The target was a domain-sized sequence from a putative two-component sensor histidine kinase of Rhodocyclales bacteria. The site lay across helices and adjoining loops, where charged side chains mingled with small nonpolar patches.

Target sequence: MRILVIDDDVDGADALAALLTQSGHDVEVAYEGSQALGLSFAAEAAIVDLTMPAMDGFEVARRLRQAYGASLRLIAFSGHDDDVTKRRVKVDFDGYLRKPASLADIYKALQR

Starting nanobody (VHH), numbered sequentially rather than by an antibody scheme: EVQLVESGGGLVQAGGSLRLSCVASGILVEDHKLAWYRQPPGNERDWVATIADDVTSYADSVKGRFTVSRDNAKNTLYLQMNSLEPEDTATYYCWDFNTPIWGQGTLVTVSS

Predicted structure:
């Protein structure tokens, strides 16, 4: 699967990308929203950190939806689990991962 | 069997308004994540708006002009389109994220 990882935590993003690559996925990493939106990568799924300084994860998700349409599976990746965040996640994302996440949790979220 | 049937399209002058309907069967609109997409002539389908749990999200090009809503008693999704522009000319489709299925579409033509 072609997977885009978007997270401003460089070490966390690289670690997640390494785990997914070891599992046989094709992974691209972006450390900010504008970088992600500028990539020519035909992603099938994107794992998006919700709290990034310049462009929040909800804005990134909406722009990715505009660019990729219905075919992209968007997964929110967040340390927050409050009801307001979860309700917004349902509308802009196809799945939700709470930080920290196990490989099993990640694979489950990548499944449709 | 899940079906989505769009209606309410037509010819309208720039600055005008239309309300589109998407009648669902085989699902309850109140329980599903639903969206409007549009396909301009000769182009790909573009995301317009999404609704889940009464939370909404809109593409930048339609924010402030379009409103997605639903009537659970009629099992119907709506798109209220105001301040229509020629660039809004497209076939409009409703989409169910939970059961990935397209409706047949309804054509909106906005004349200058």
């Amino acid at each position: 699967m072609r997977i885009l990882v978007i997270d401003d935590d460089v070490d966390g993003a690289d670690a997640l990308a390494a785990l997914l690559t070891q599992s046989g996925h094709d992974v691209e990493v972006a450390y900010e929203g504008s970088q992600a939106l500028g990539l020519s990568f035909a992603a099938e799924a994107a794992i998006v950190d919700l709290t990034m300084p310049a462009m929040d994860g909800f804005e990134v998700a909406r722009r990715l939806r505009q660019a990729y349409g219905a075919s992209l599976r968007l997964i929110a990746f967040s340390g927050h689990d409050d009801d307001v965040t979860k309700r917004r996640v349902k509308v802009d994302f196809d799945g939700y991962l709470r930080k920290p996440a196990s490989l099993a949790d990640i694979y489950k979220a990548l499944q449709r | 069997e899940v079906q989505l049937v769009e209606s309410g399209g037509g010819l309208v002058q720039a600055g005008g308004s239309l309300r589109l309907s998407c009648v669902a069967s085989g699902i309850l609109v109140e329980d599903h994540k639903l969206a409007w997409y549009r396909q301009p002539p000769g182009n790909e389908r573009d995301w317009v708006a999404t609704i889940a749990d009464d939370v909404t999200s809109y593409a930048d090009s339609v924010k402030g002009r379009f409103t997605v809503s639903r009537d659970n008693a009629k099992n119907t999704l709506y798109l209220q389109m105001n301040s229509l522009e020629p660039e809004d000319t497209a076939t409009y489709y409703c989409w169910d994220f939970n059961t990935p299925i397209w409706g047949q579409g309804t054509l909106v033509t906005v004349s200058s």

All structures were modeled, so every effect on binding described here is a prediction and not a measurement.

At the start, the nanobody's K33 in CDR1 and several CDR2 residues engaged the target stretch from R87 to D94. Binder Y37, W95 and W102 gathered around target A70, while binder W47 lay against target R62, R65 and Q66. Each step made one substitution in the reference, the best binder up to that point.

## Step 1: W95->I

In CDR3, W95 rested against target A70. With isoleucine there, the design scored below the reference. No reliable pose emerged, but the smaller side chain probably could not cover the alanine as a broad indole ring did.

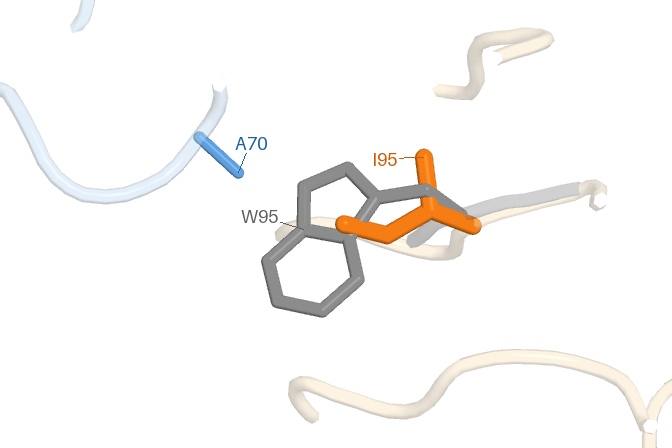
W95->I overlaid on the earlier pose near target A70, with the old side chain gray, the new one orange and target residues blue. Throughout, dashed lines are the polar contacts of just the one model drawn; the text follows the consensus of the predictions, so the two can differ.

## Step 2: K33->H

Binder K33 touched target K90 and V91, hydrogen-bonded to their backbones and that of F93, and formed a salt bridge with target D94. Histidine was predicted to destabilize the complex greatly. Its placement was uncertain; being short and mostly neutral, it presumably lacked both the reach and the charge for this network.

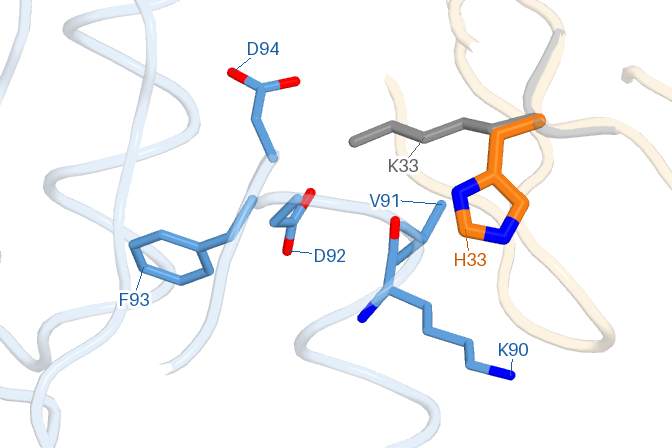
K33->H overlaid on the earlier pose, with target K90 through D94.

## Step 3: A59->L

The methyl group of A59, in CDR2, sat against target Q66. Predicted affinity fell sharply with leucine, and the binding geometry became unclear. There may have been too little room for a larger, branched side chain.

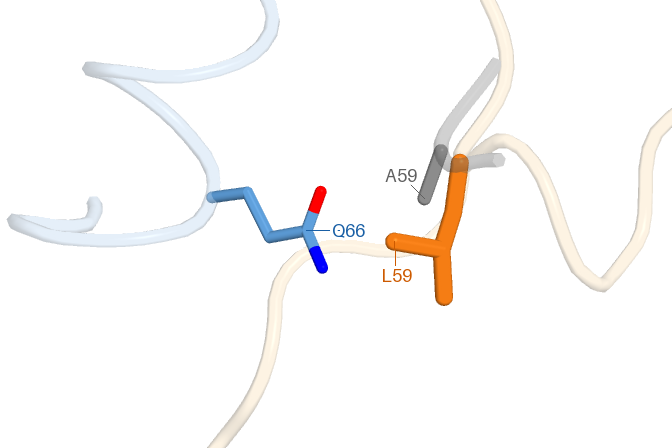
A59->L beside target Q66.

## Step 4: D53->S

Also in CDR2, D53 formed a salt bridge with target K90. The calculation strongly disfavored serine and gave no dependable pose. A hydroxyl can accept a hydrogen bond from lysine but cannot balance its charge, which likely explained the loss.

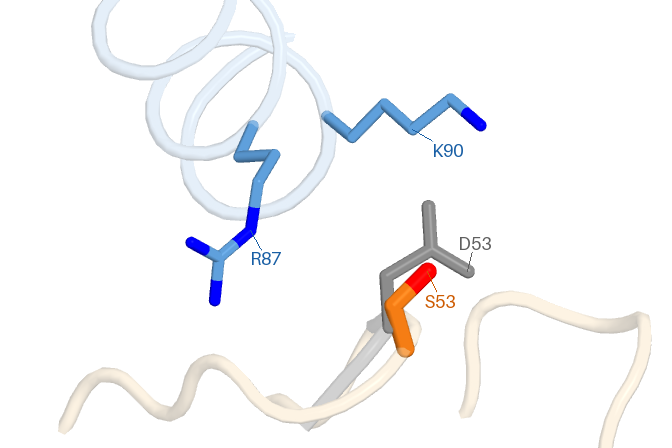
D53->S with target R87 and K90.

## Step 5: P100->R

P100 in CDR3 had no consistent contact with the target. Arginine was predicted to strengthen binding, and this variant became the reference.

R100 found no steady partner either, but contacts shifted elsewhere. Binder F97 now lay against target R65, and binder D53 gained packing against target K90 while K33 lost it. Replacing a rigid proline may have let the loop settle differently.

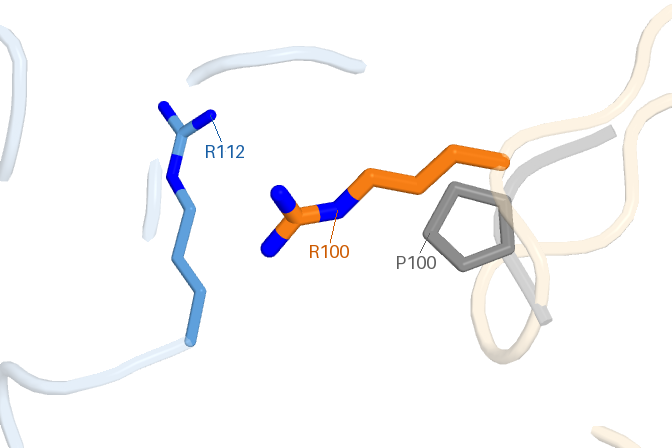
P100->R near target R112.

## Step 6: R100->W

The new arginine, still without a regular partner, was exchanged for tryptophan. The variant scored far below the reference and could not be placed with confidence. No lost contact explained this, although the bulky ring may have disturbed CDR3.

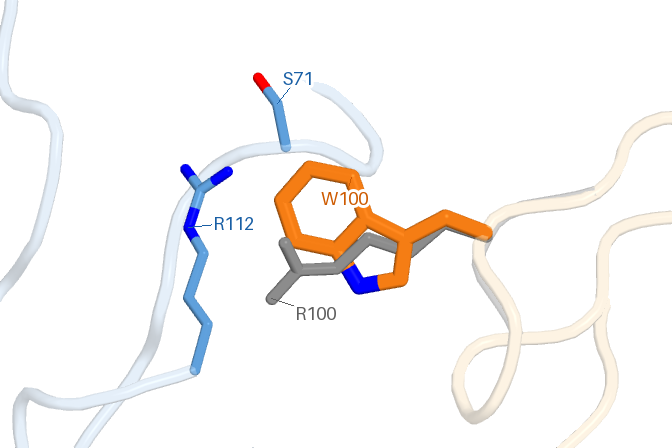
R100->W overlaid on the earlier pose, with target S71 and R112.

## Step 7: D53->G

Binder D53 now both packed against target K90 and paired with its charge. Glycine was predicted to weaken binding severely. The pose was unresolved, but removing the side chain would forfeit both interactions and might also loosen CDR2.

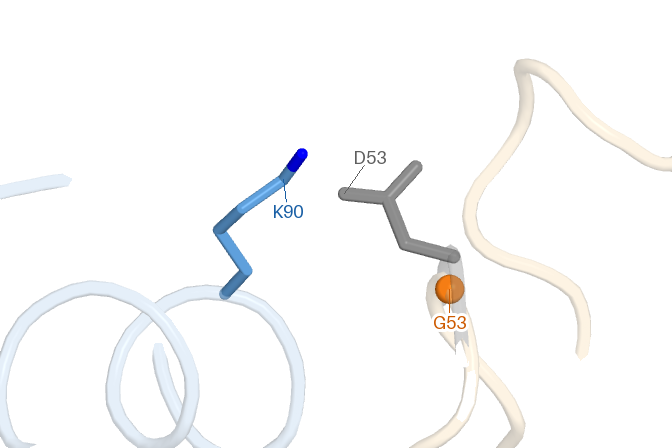
D53->G beside target K90.

## Step 8: W95->L

Leucine replaced the binder tryptophan that lay over target A70. Predicted affinity fell, and L95 only grazed the alanine. Together with the isoleucine result, this suggested that the position needed the size or flat face of the ring as well as hydrophobicity.

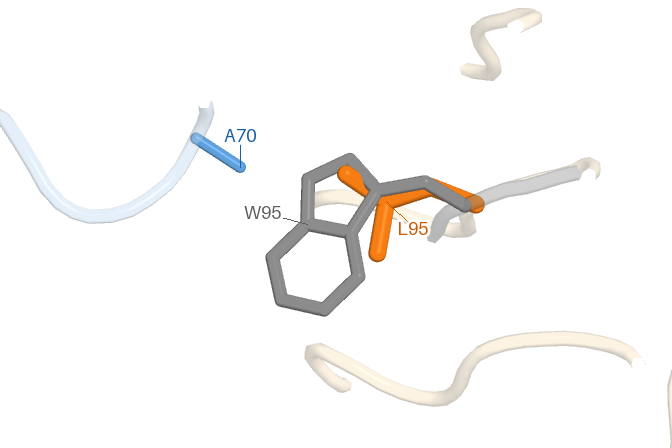
W95->L beside target A70.

## Step 9: S57->K

S57 in CDR2 made a hydrogen bond to target D92. Lysine was heavily disfavored by the calculation, leaving no well-defined pose. Although its charge complemented the aspartate, it was probably too long to reproduce the short hydroxyl contact.

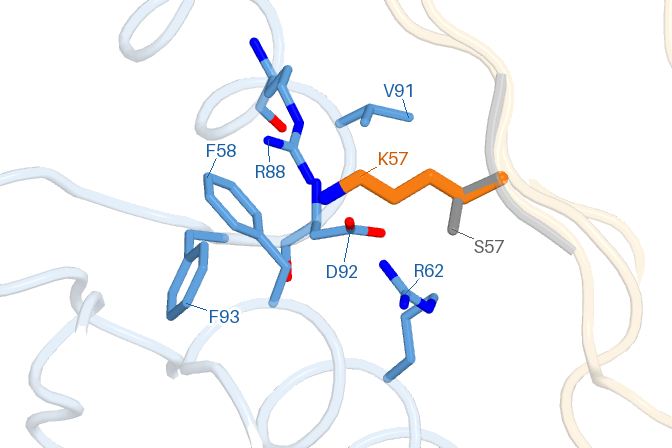
S57->K overlaid on the earlier pose, with target residues including R62, R88, V91 and D92.

## Step 10: D53->N

Asparagine preserved the approximate shape of binder D53 but removed the charge that paired with target K90. The design scored far below the reference. Its contacts could not be assigned, yet so large a penalty for so similar a shape pointed to the charge itself.

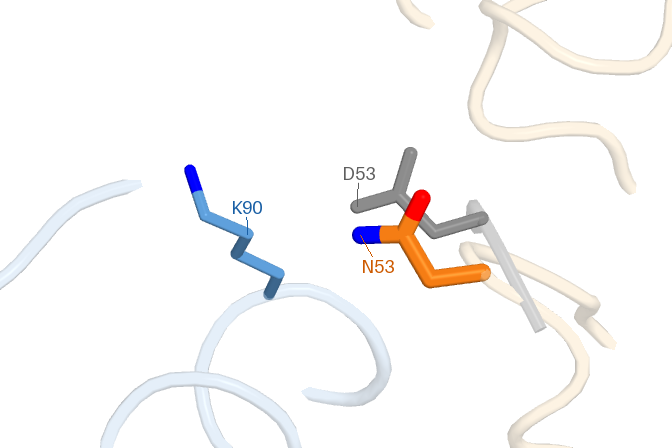
D53->N beside target K90.

## Step 11: S57->A

Alanine removed the hydroxyl from binder S57, the hydrogen-bond partner of target D92. Predicted affinity dropped steeply, and the pose became uncertain. Crowding could hardly explain this result, so loss of the hydrogen bond was the simplest account of both alanine and lysine.

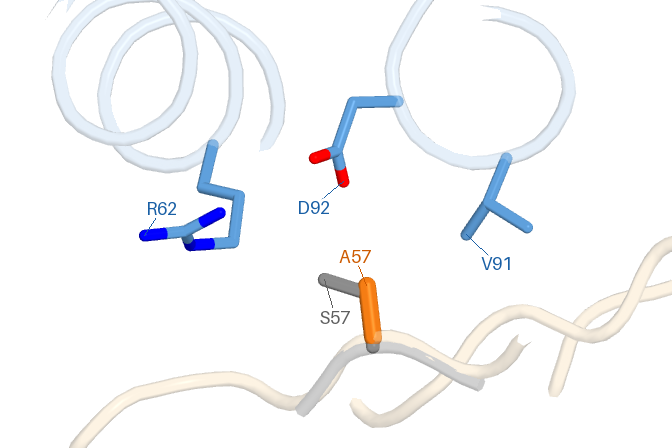
S57->A with target R62, V91 and D92.

## Step 12: F97->L

The ring of F97, in CDR3, lay against target R65. Leucine was predicted to destabilize the complex markedly. No trustworthy pose showed why, though its branched shape may have fitted poorly among the neighboring residues.

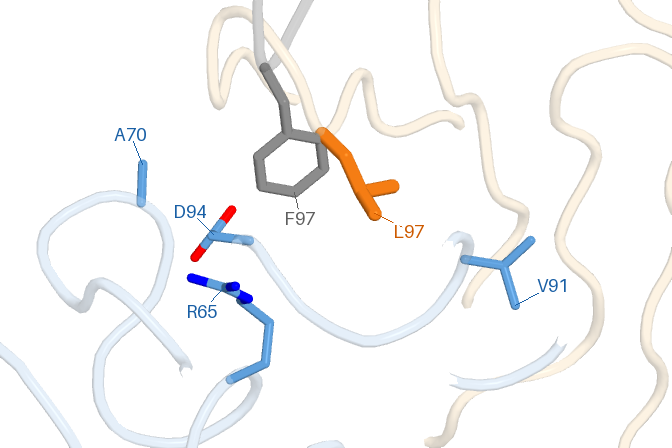
F97->L with target R65, A70, V91 and D94.

## Step 13: D53->Q

Glutamine put a longer, neutral amide where binder D53 had met target K90. The calculation strongly disfavored it, again without a clear binding geometry. Added reach evidently did not make up for the missing negative charge.

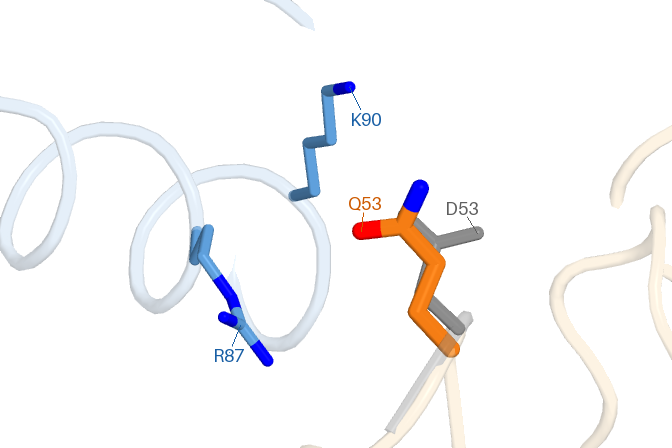
D53->Q with target R87 and K90.

## Step 14: T56->W

T56 in CDR2 made only glancing contact with target V91. Tryptophan was predicted to weaken binding greatly, and its contacts remained undefined. With so little direct interaction to lose, the likelier cause was bulk that disrupted the fit of CDR2.

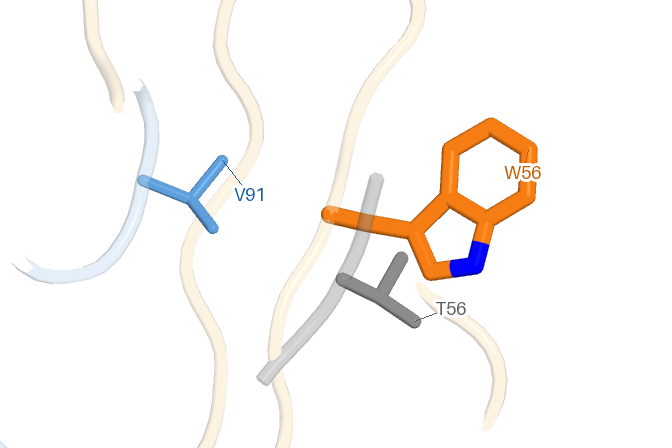
T56->W near target V91.

## Step 15: N98->D

N98 in CDR3 had no lasting contact with the target. The aspartate variant scored above the reference and was carried forward, with R100 retained.

D98 did not engage the target either, and a salt bridge between binder D60 and target R63 was lost. These contacts did not explain the gain; an effect on loop conformation or overall charge was possible.

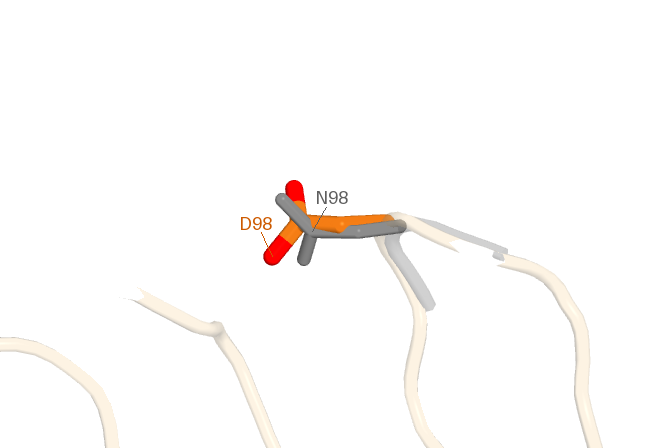
N98->D, with no target residue close enough to be drawn.

## Step 16: I51->S

Although it lay in CDR2, I51 had no steady partner on the target. Predicted affinity fell with serine, which also made no regular contact. A close approach between the positive charges of binder K33 and target R65 disappeared, which alone should have helped. The isoleucine may instead have supported CDR2 from within the nanobody.

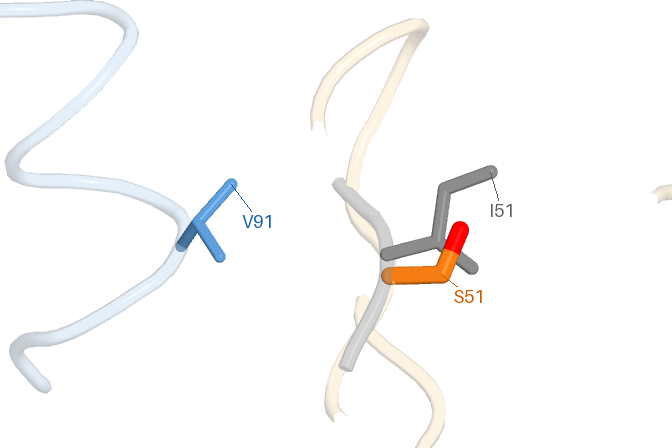
I51->S with target V91.

## Step 17: T50->A

Binder T50, in CDR2, packed against target V91. With alanine the design scored far below the reference and had no settled pose. A lone methyl group was probably too small to maintain contact with the valine.

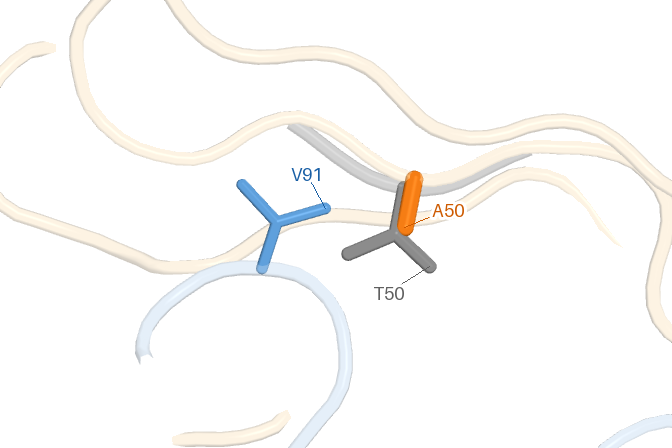
T50->A beside target V91.

## Step 18: F97->S

Serine replaced the binder phenylalanine that leaned on target R65. The substitution was predicted to stabilize the complex substantially, and it was kept.

S97 had no consistent target contact, so no new interaction at that position accounted for the gain. A small polar residue may have suited the charged surroundings, or allowed CDR3 to settle, better than phenylalanine or leucine. Leucine, however, had been tested before D98 was introduced, so the two replacements were not strictly comparable.

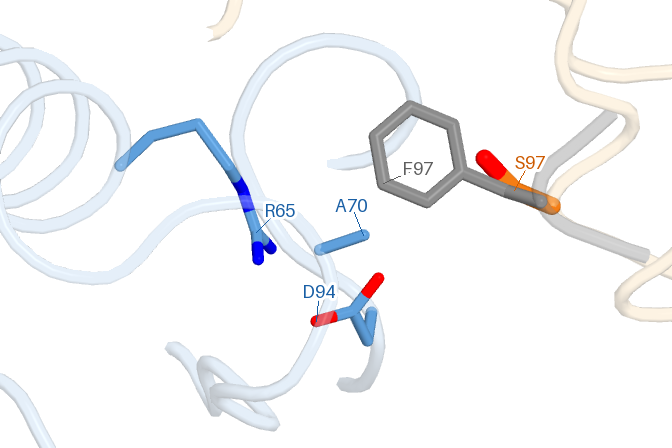
F97->S with target R65, A70 and D94.

## The resulting design

The best design carried F97->S/N98->D/P100->R and scored far above the start, with a confidently modeled interface. In that model, binder R100 packed against target R112 despite their like charges.

Final sequence: EVQLVESGGGLVQAGGSLRLSCVASGILVEDHKLAWYRQPPGNERDWVATIADDVTSYADSVKGRFTVSRDNAKNTLYLQMNSLEPEDTATYYCWDSDTRIWGQGTLVTVSS

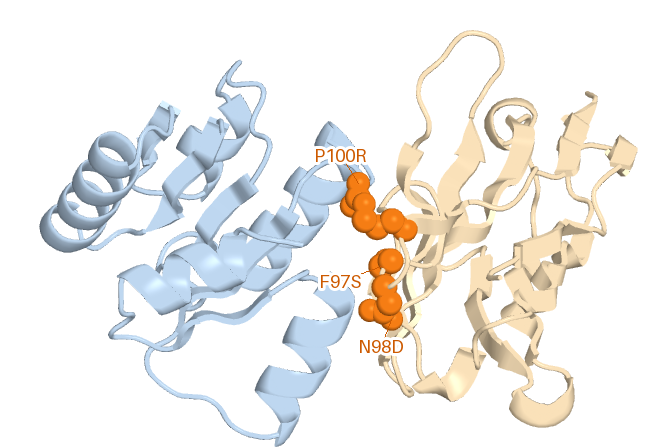
The final complex, with the target pale blue, the binder pale orange and the side chains of F97->S/N98->D/P100->R as orange spheres.

## What the target asked of a binder

The predictions favored closely matched polar partners for the target stretch from K90 to D94. Binder position 33 called for lysine, reaching the target backbone and D94. Position 53 called for a negative charge opposite target K90, and position 57 for a small hydroxyl beside target D92.

Favored packing placed binder T50 against target V91, a small A59 against target Q66, and the broad W95 ring over target A70. Binder Y37, W47 and W102 also lined both the starting and final interfaces but were never varied.

The calculation disfavored neutralizing binder position 53, replacing K33 or S57, shrinking positions 50, 51 or 95, and adding bulk at 56 or 59. Leucine at 97 and tryptophan at 100 were also disfavored. All predicted gains came from CDR3, apparently by indirect means: the preferred binder kept its anchoring residues and carried serine at 97, aspartate at 98 and arginine at 100.